Mutating a nanobody against a bacterial dehydratase

The target is hydroxymyristoyl-ACP dehydratase from Thiodictyon, or possibly one domain of it: MSGAGGFVIPGRHPALAGHFPNLPVVPGSLILEQVLAAWDGPFYALAFAKFHAPLSPNEPVQVRFEPPAGGAARADGLVAFRCLRANELICSGLIRVAPAQ

The starting nanobody, numbered sequentially along its chain, is: QVQLQESGGGLVQPGGSLRLSCAASGSVSSIFAMGWYRQAPGKQREQVATITVSGSTNYADSVKGRFTISRDNAKNTVYLQMNSLKPEDTAVYYCNAYLLSGNVYRSGSWGQGTQVTVSS

A model of the two together, with the target as the first chain:
């Protein structure tokens, strides 16, 4: 199955060391790494990202794409993504998956 | 490496019940969470329910109050009790596990699934 993604950042993840020893919040850059890892296709750019709520370690996250990988592409080459924790939107944005003109 | 085996699907009338099972074997210590996903024809696979090793659960809004996920730690098995089934629940149901991959747990390999058909 391609295009479906999910991730959990463990509390011991190296990117968390030294940044948040007593306030374990997952950095937005690490969340975006997981979004890009879940996208099973070409990638050219992050158009934008919006962070709606903090993510703690050990919380499962679902990543959804619109349109899904392998589906009908938008004419502008953009794909929307959404990250959900316990049905709450924590992150959303657009990635460019085809060359900009 | 973890193997997942789904079972318990079938044909049932609206309002009926089914219980799905997903048995995990292999390197089960690498599992952080397990869950059920479903895919209807022509639709994107969607998360139905998850349960973590600590017992925390999460459900899709469309199944809350009707479906219950549970875990038998001794058997490394998760169950999905599906009550008050509707035709909209018709789909192939897949079990998945969040497995350690490098420094992150990721949705792992998918089994072949078990068909659930709700029809009069």
């Amino acid at each position: 199955m391609s295009g479906a993604g999910g991730f959990v950042i463990p509390g011991r993840h190296p990117a968390l060391a030294g940044h948040f020893p007593n306030l374990p919040v997952v950095p937005g850059s690490l969340i975006l790494e997981q979004v890009l890892a879940a996208w099973d296709g070409p990638f050219y750019a992050l158009a934008f990202a919006k962070f709606h709520a903090p993510l703690s370690p050990n919380e499962p996250v679902q990543v959804r794409f619109e349109p899904p990988a392998g589906g009908a592409a938008r004419a502008d080459g953009l794909v929307a993504f959404r990250c959900l924790r316990a049905n709450e939107l924590i992150c959303s944005g657009l990635i460019r998956v085809a060359p900009a003109q | 490496q973890v193997q997942l085996q789904e079972s318990g699907g079938g044909l049932v009338q609206p309002g009926g019940s089914l219980r799905l099972s997903c048995a995990a074997s292999g390197s089960v210590s690498s599992i952080f969470a397990m869950g059920w996903y479903r895919q209807a024809p022509g639709k994107q696979r969607e998360q139905v329910a998850t349960i973590t090793v600590s017992g925390s659960t999460n459900y899709a809004d469309s199944v809350k109050g009707r479906f219950t996920i549970s875990r038998d730690n001794a058997k490394n098995t998760v169950y999905l009790q599906m009550n008050s089934l509707k035709p909209e629940d018709t789909a192939v149901y897949y079990c998945n596990a969040y497995l350690l991959s490098g420094n992150v747990y990721r949705s792992g390999s998918w089994g072949q699934g078990t068909q659930v058909t709700v029809s009069s």

All structures and mutation effects here come from computer predictions, and none is measured.

The thing to know about Tyr105Met is that it greatly weakens the predicted interaction with the target. In the starting design, our reference, the binder's Tyr105 sits in the CDR3 loop, forms a backbone hydrogen bond with the target's Val8, and rests against Val8 and Pro10. With methionine there, no reliable bound arrangement emerges. Methionine can offer the same backbone bond, so the loss probably comes from the side chain: a flexible chain replaces a flat, rigid ring.

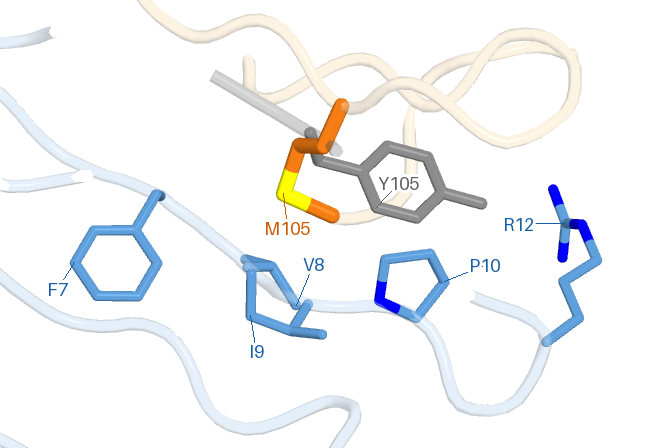
Tyr105Met overlaid on the reference pose near the target's Val8 and Pro10, with the old side chain gray, the new one orange and target residues blue. The close-ups each come from a single predicted structure, whose polar contacts are dashed; only those that persist from model to model count as bonds in the text.

The sequence containing Phe32Tyr + Thr52Asn + Tyr98Arg is predicted to bind the target far more loosely. In the reference, Phe32 in CDR1 touches the target's Val8 and Asn58, while Thr52 in CDR2 just grazes its Pro60. Tyr98 in CDR3 covers the target's Gly6, Phe7, Val8 and Pro60. Putting a charged arginine on that nonpolar patch is a plausible problem, but the mutant has no dependable pose and the mutations cannot be judged separately.

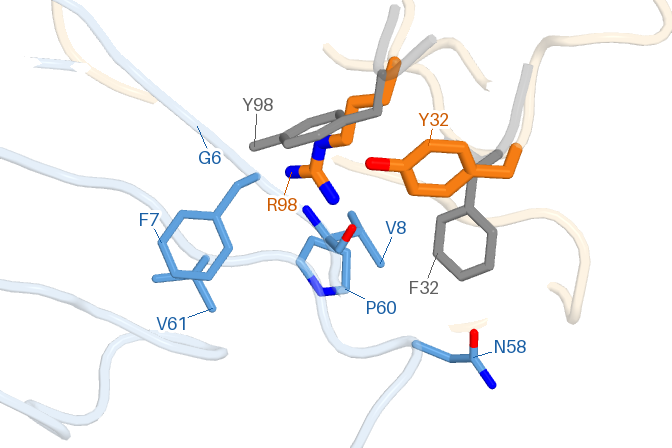
Tyr98Arg and Phe32Tyr overlaid on the reference pose, with the target's Phe7, Val8, Asn58 and Pro60.

Consider Tyr98Arg + Leu100Val. Relative to the reference, the predicted affinity is sharply lowered, and the binder again finds no settled position. Leu100 in CDR3 has no consistent contact with the target to lose, which points suspicion at the arginine. Still, Leu100 could help shape the loop.

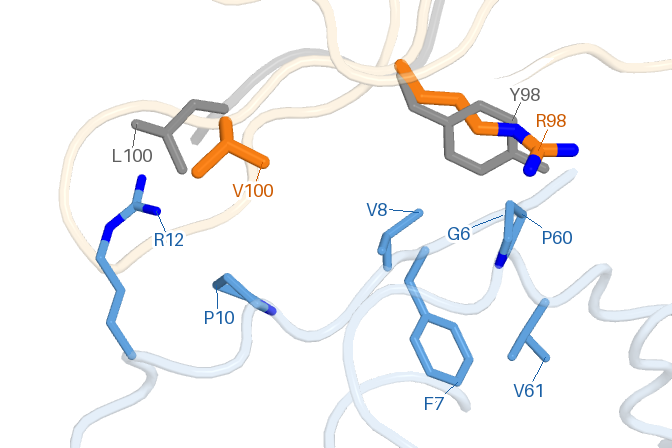
Tyr98Arg and Leu100Val overlaid on the reference pose, near the target's Gly6, Phe7, Val8 and Pro60.

The likely effect of Phe32Trp + Asn103Tyr is that predicted binding gets much weaker. Asn103 in CDR3 normally lies against the target's His13 and Pro14. Both replacements are larger than the originals and may crowd the interface, though without a credible complex we cannot tell whether one or both are responsible.

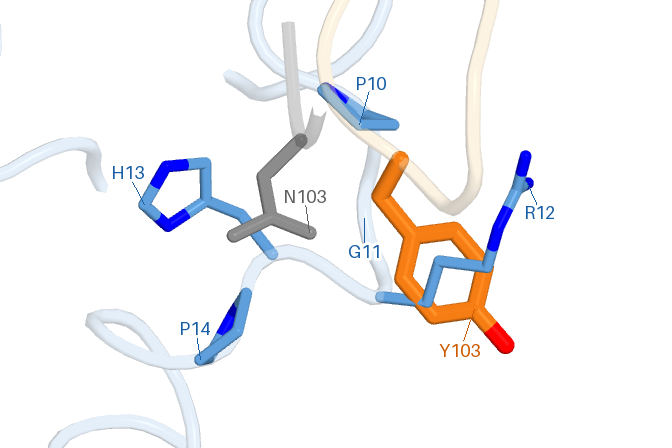
Asn103Tyr overlaid on the reference pose, beside the target's His13 and Pro14.

What to know about Tyr59Phe + Tyr98Gly + Leu100Ala is that the combination severely weakens the modelled interaction, leaving no trustworthy pose. Tyr59 in CDR2 hydrogen-bonds to the target's Asn87 through its backbone, which phenylalanine could also do. Glycine at 98, however, removes the entire ring that covers the patch around the target's Phe7. That is the likeliest cause, although it is not isolated here.

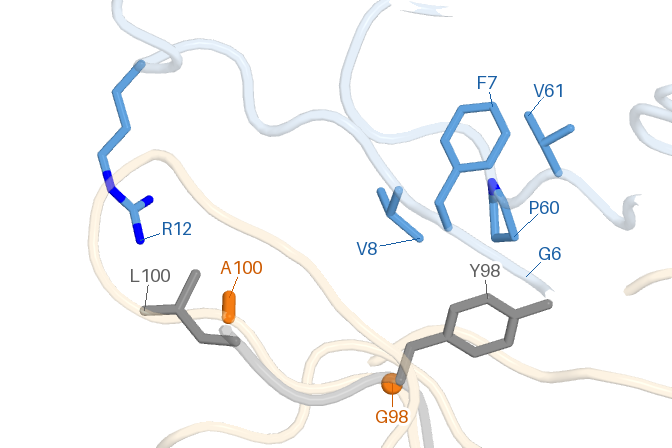
Tyr98Gly and Leu100Ala overlaid on the reference pose, near the target's Phe7, Val8 and Pro60.

The sequence containing Tyr59Asp is expected to bind much more loosely. The binder's backbone bond to the target's Asn87 needs no particular side chain in principle, yet swapping the ring for a short, negatively charged group leaves the whole complex uncertain. The contacts do not explain this result.

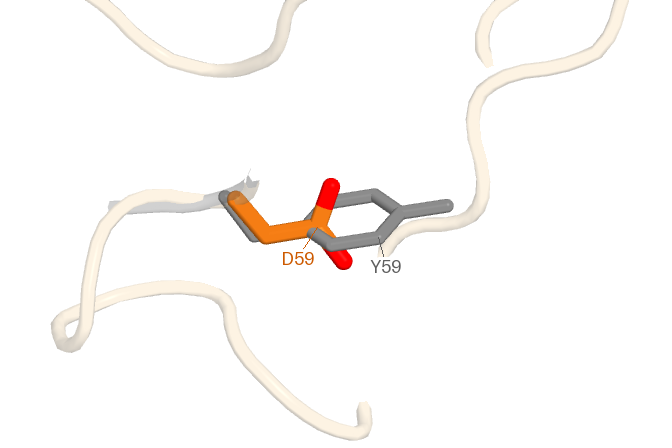
Tyr59Asp overlaid on the reference pose, with no target residue close enough to be drawn.

Consider Tyr105Leu. The computed affinity falls far below that of the reference, and no convincing bound structure appears. Leucine is a reasonable partner for nonpolar residues such as the target's Val8 and Pro10, but it fares as poorly as methionine. Being hydrophobic is apparently not enough here.

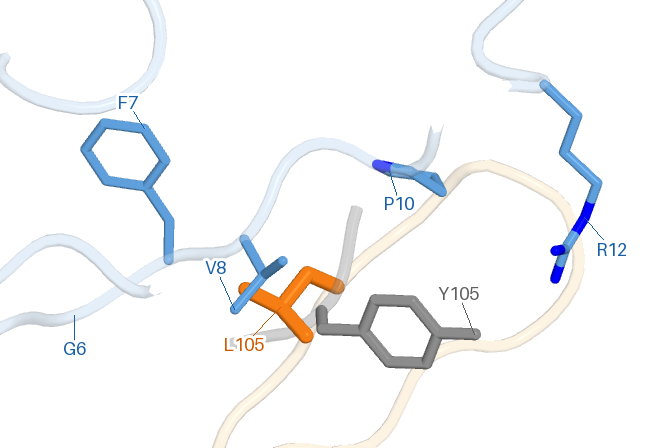
Tyr105Leu overlaid on the reference pose, beside the target's Val8 and Pro10.

The likely effect of Asn58Trp is that predicted binding gets weaker. The binder's Asn58, in CDR2, touches the target's Ala86. Tryptophan keeps that contact and reaches the neighboring Arg85, but the binder's Tyr98 loses touch with the target's Pro60. The bulky ring may shift the binder enough to trade a central contact for a peripheral one.

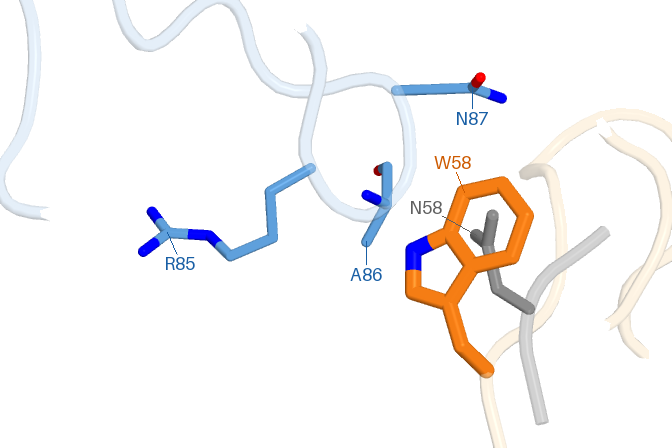
Asn58Trp next to the target's Arg85, Ala86 and Asn87.

The thing to know about Phe32Trp + Tyr105Leu is that the pair greatly weakens the predicted interaction. Both original rings touch the target's Val8, and the mutant cannot be placed on the target with any confidence. Tyr105Leu does this by itself, so we learn only that tryptophan at 32 does not rescue it.

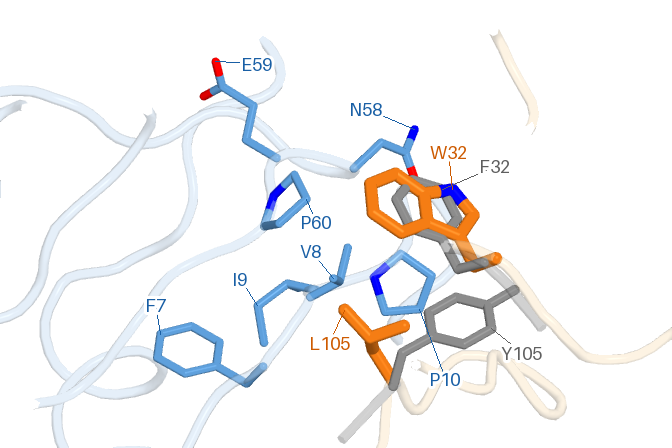
Tyr105Leu and Phe32Trp overlaid on the reference pose, around the target's Val8, Pro10 and Asn58.

The sequence containing Tyr105Ile is predicted to bind far more loosely. Isoleucine branches close to the backbone and generally suits strand-like pairing, such as this position's bond to the target's Val8. Even so, the pose becomes unreliable, again suggesting that tyrosine supplies something an aliphatic side chain cannot.

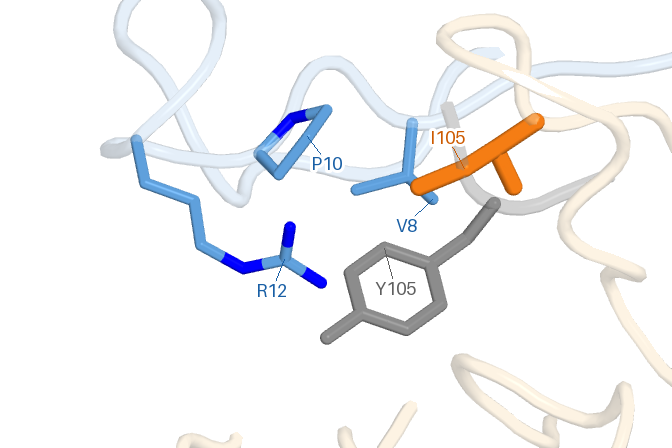
Tyr105Ile with the target's Val8, Pro10 and Arg12.

Consider Thr50Val + Tyr59Asp + Asn103Leu. Relative to the reference, the predicted affinity is raised, and this mutant becomes the new reference. Thr50 in CDR2 has no steady contact, whereas valine, similar in shape but without the hydroxyl, settles against the target's Pro60. Leu103 keeps the contacts with the target's His13 and Pro14, and its nonpolar side chain may suit those rings better than an amide. Asp59 retains the backbone bond to the target's Asn87, which the binder's Asp61 now touches too.

Tyr59Asp is very damaging alone, so its effect evidently depends on its company. The added nonpolar surface at 50 and 103 could be compensating, but no one mutation can take the credit.

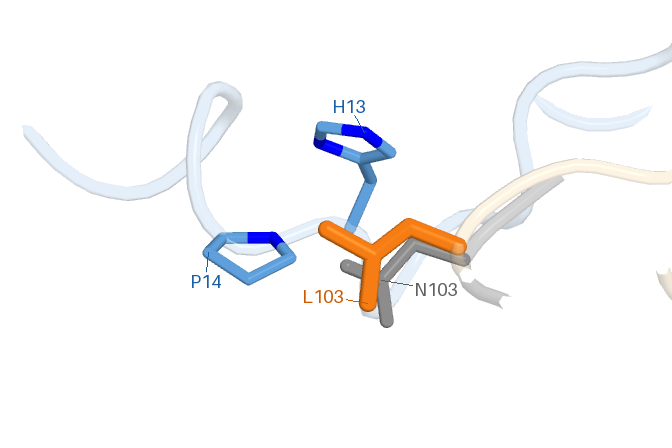
Asn103Leu beside the target's His13 and Pro14.

The likely effect of Tyr105Phe is that predicted binding gets much weaker. Phenylalanine keeps the ring that lies on the target's Val8 and Pro10 and lacks only the hydroxyl, yet no dependable complex remains. The hydroxyl therefore seems to matter, although it forms no apparent hydrogen bond with the target and the contacts leave its role unexplained.

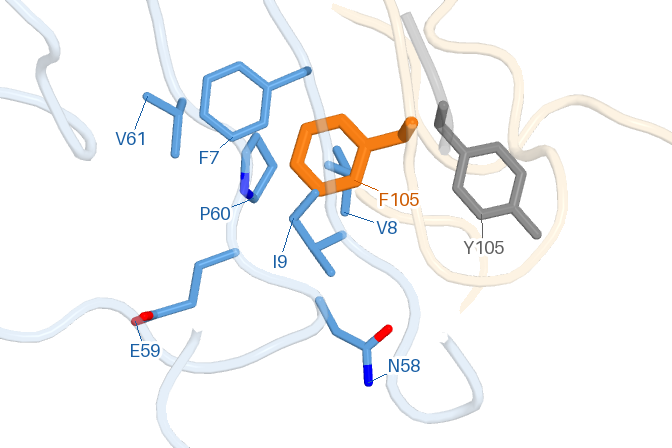
Tyr105Phe overlaid on the reference pose, near the target's Phe7, Val8 and Ile9.

What to know about Leu103Gln + Val104Leu + Tyr105Phe is that together they drastically weaken the modelled interaction, with no clear pose surviving. Glutamine puts a polar group back beside the target's His13 and Pro14, and leucine enlarges the side chain that meets its Ile9 and Gln34. Since Tyr105Phe alone is enough for such a loss, the other mutations remain unjudged.

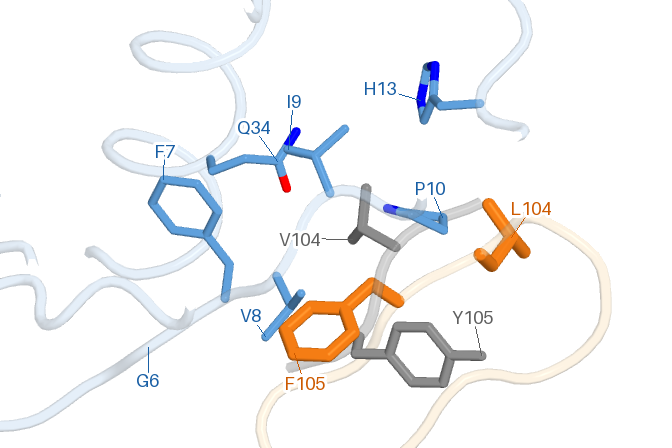
Tyr105Phe and Val104Leu overlaid on the reference pose, with the target's Val8, Ile9, Pro10 and Gln34.

The sequence containing Phe32Gly is predicted to bind the target more tightly, and takes over as the reference. Glycine gives up the ring's contacts with the target's Val8 and Asn58, and the gains appear elsewhere, in the nanobody's framework. Tyr37 now meets the target's Gln62, while Gln44 leaves the target's Pro68 to lean on and hydrogen-bond with Arg64. The binder's Thr52 and Asn58 let go of the target's Pro60 and Ala86, respectively.

Removing the ring may let the binder settle at a more favorable angle. That would fit the poor showing of mutants with larger rings at 32, though all of those carry other mutations.

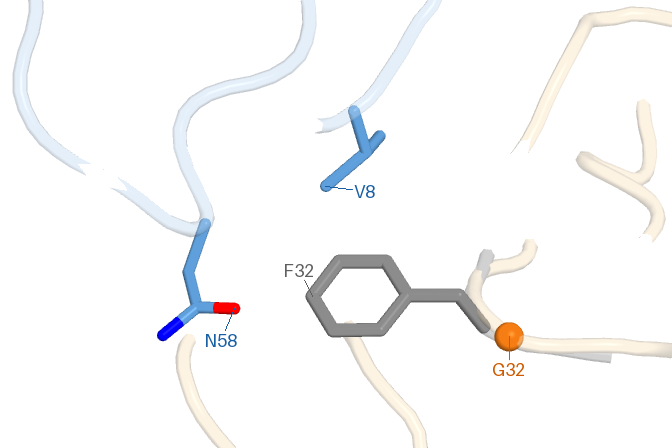
Phe32Gly near the target's Val8 and Asn58.

Consider Tyr98Trp. Relative to the reference, the computed affinity is greatly lowered. Tryptophan still touches the target's Phe7, Val8 and Pro60 but loses Gly6. Farther away, the binder's Gln44 stops leaning on the target's Arg64, Arg45 loses a hydrogen bond to the backbone of the target's Met1, and Trp110 parts from the target's Ser2. The site seems to fit tyrosine closely, so that even another aromatic residue disturbs how the binder sits.

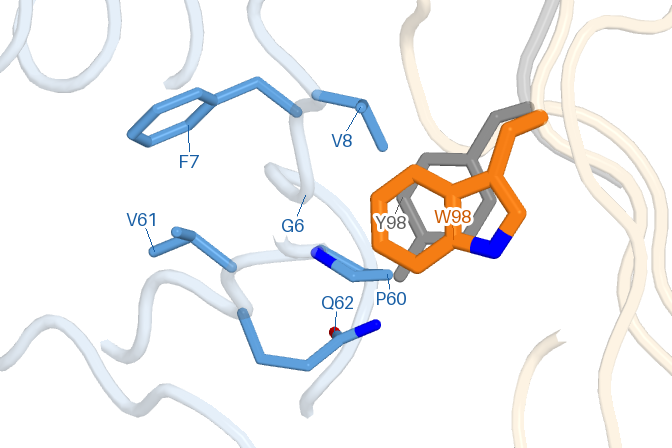
Tyr98Trp among the target's Gly6, Phe7, Val8 and Pro60.

The likely effect of Asp59His + Ser107Leu is that predicted binding gets stronger, making this the new reference. By this point Asp59 only brushes the target's Ala86, and with histidine the backbone bond to Asn87 returns. Leu107 in CDR3 keeps serine's backbone pairing with the target's Gly6 and extends the contact to Gly5. Glycines leave their backbone exposed, offering a flat surface that leucine can plausibly cover.

The binder's Gln47 gains contact with the target's Gln62, and its Thr52 and Asn58 return to Pro60 and Ala86. In exchange, the binder's Tyr37 leaves Gln62, Gln44 no longer rests against Arg64, and Arg45 loses its bond to Met1. The improvement belongs to the pair, since neither mutation is tested alone.

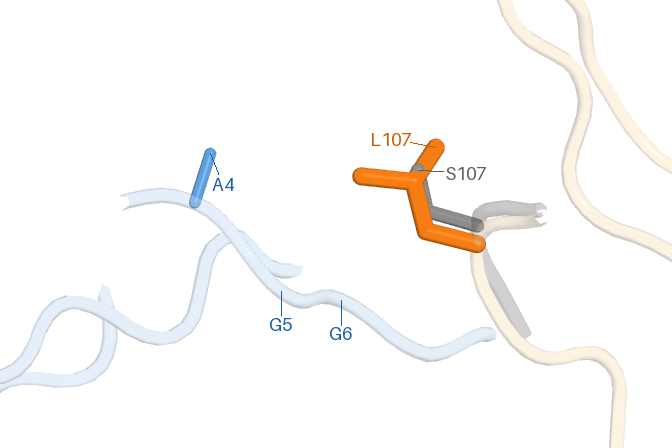
Ser107Leu alongside the target's Ala4, Gly5 and Gly6.

The thing to know about Val50Leu + Tyr98Asp is that the pair greatly weakens the predicted interaction. In the reference, Val50 and Tyr98 both touch the target's Pro60, and Tyr98 also hydrogen-bonds to the backbone of its Val61. The mutant has no reliable pose. Aspartate is short and costly to bury on a nonpolar patch, and leucine may add crowding, but their effects cannot be separated.

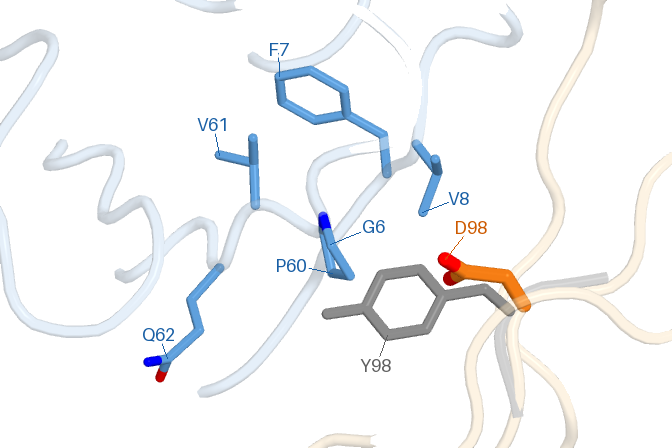
Tyr98Asp overlaid on the reference pose, near the target's Phe7, Val8, Pro60 and Val61.

The best design overall carries Phe32Gly + Thr50Val + Tyr59His + Asn103Leu + Ser107Leu. It has a confidently modelled interface and is predicted to bind far better than the starting nanobody.

Its sequence is: QVQLQESGGGLVQPGGSLRLSCAASGSVSSIGAMGWYRQAPGKQREQVAVITVSGSTNHADSVKGRFTISRDNAKNTVYLQMNSLKPEDTAVYYCNAYLLSGLVYRLGSWGQGTQVTVSS

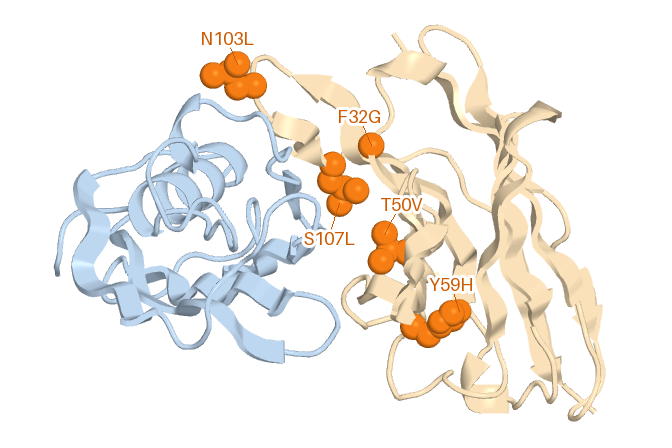
The final complex, with the target pale blue, the binder pale orange and side chains that differ from the start shown as orange spheres.

Against this target, the predictions favor a CDR3 that runs along the strand from Gly5 to Val8, with binder positions 105 and 107 pairing backbone to backbone with Val8 and Gly6. They favor keeping tyrosine at 105, over the target's Val8 and Pro10, and at 98, over its Gly6 to Val8 and Pro60. Every mutant that replaces either tyrosine does far worse, even when the replacement is aromatic.

Around that core, the favored design uses modest nonpolar side chains: Val50 on the target's Pro60, Leu103 on His13 and Pro14, the original Val104 on Ile9 and Gln34, and Leu107 on Gly5 and Gly6. Hydrogen bonds complete the interface, from the binder's Arg106 to the target's Gln34, from Gln44 to Arg64 and Glu66, and from the backbones of Arg45 and His59 to Arg64 and Asn87. The support for Val50, His59, Leu103 and Leu107 comes only from combinations.

The predictions also favor glycine over the original ring at binder position 32. They argue against tryptophan at 58, and against aspartate at 59 unless other mutations accompany it.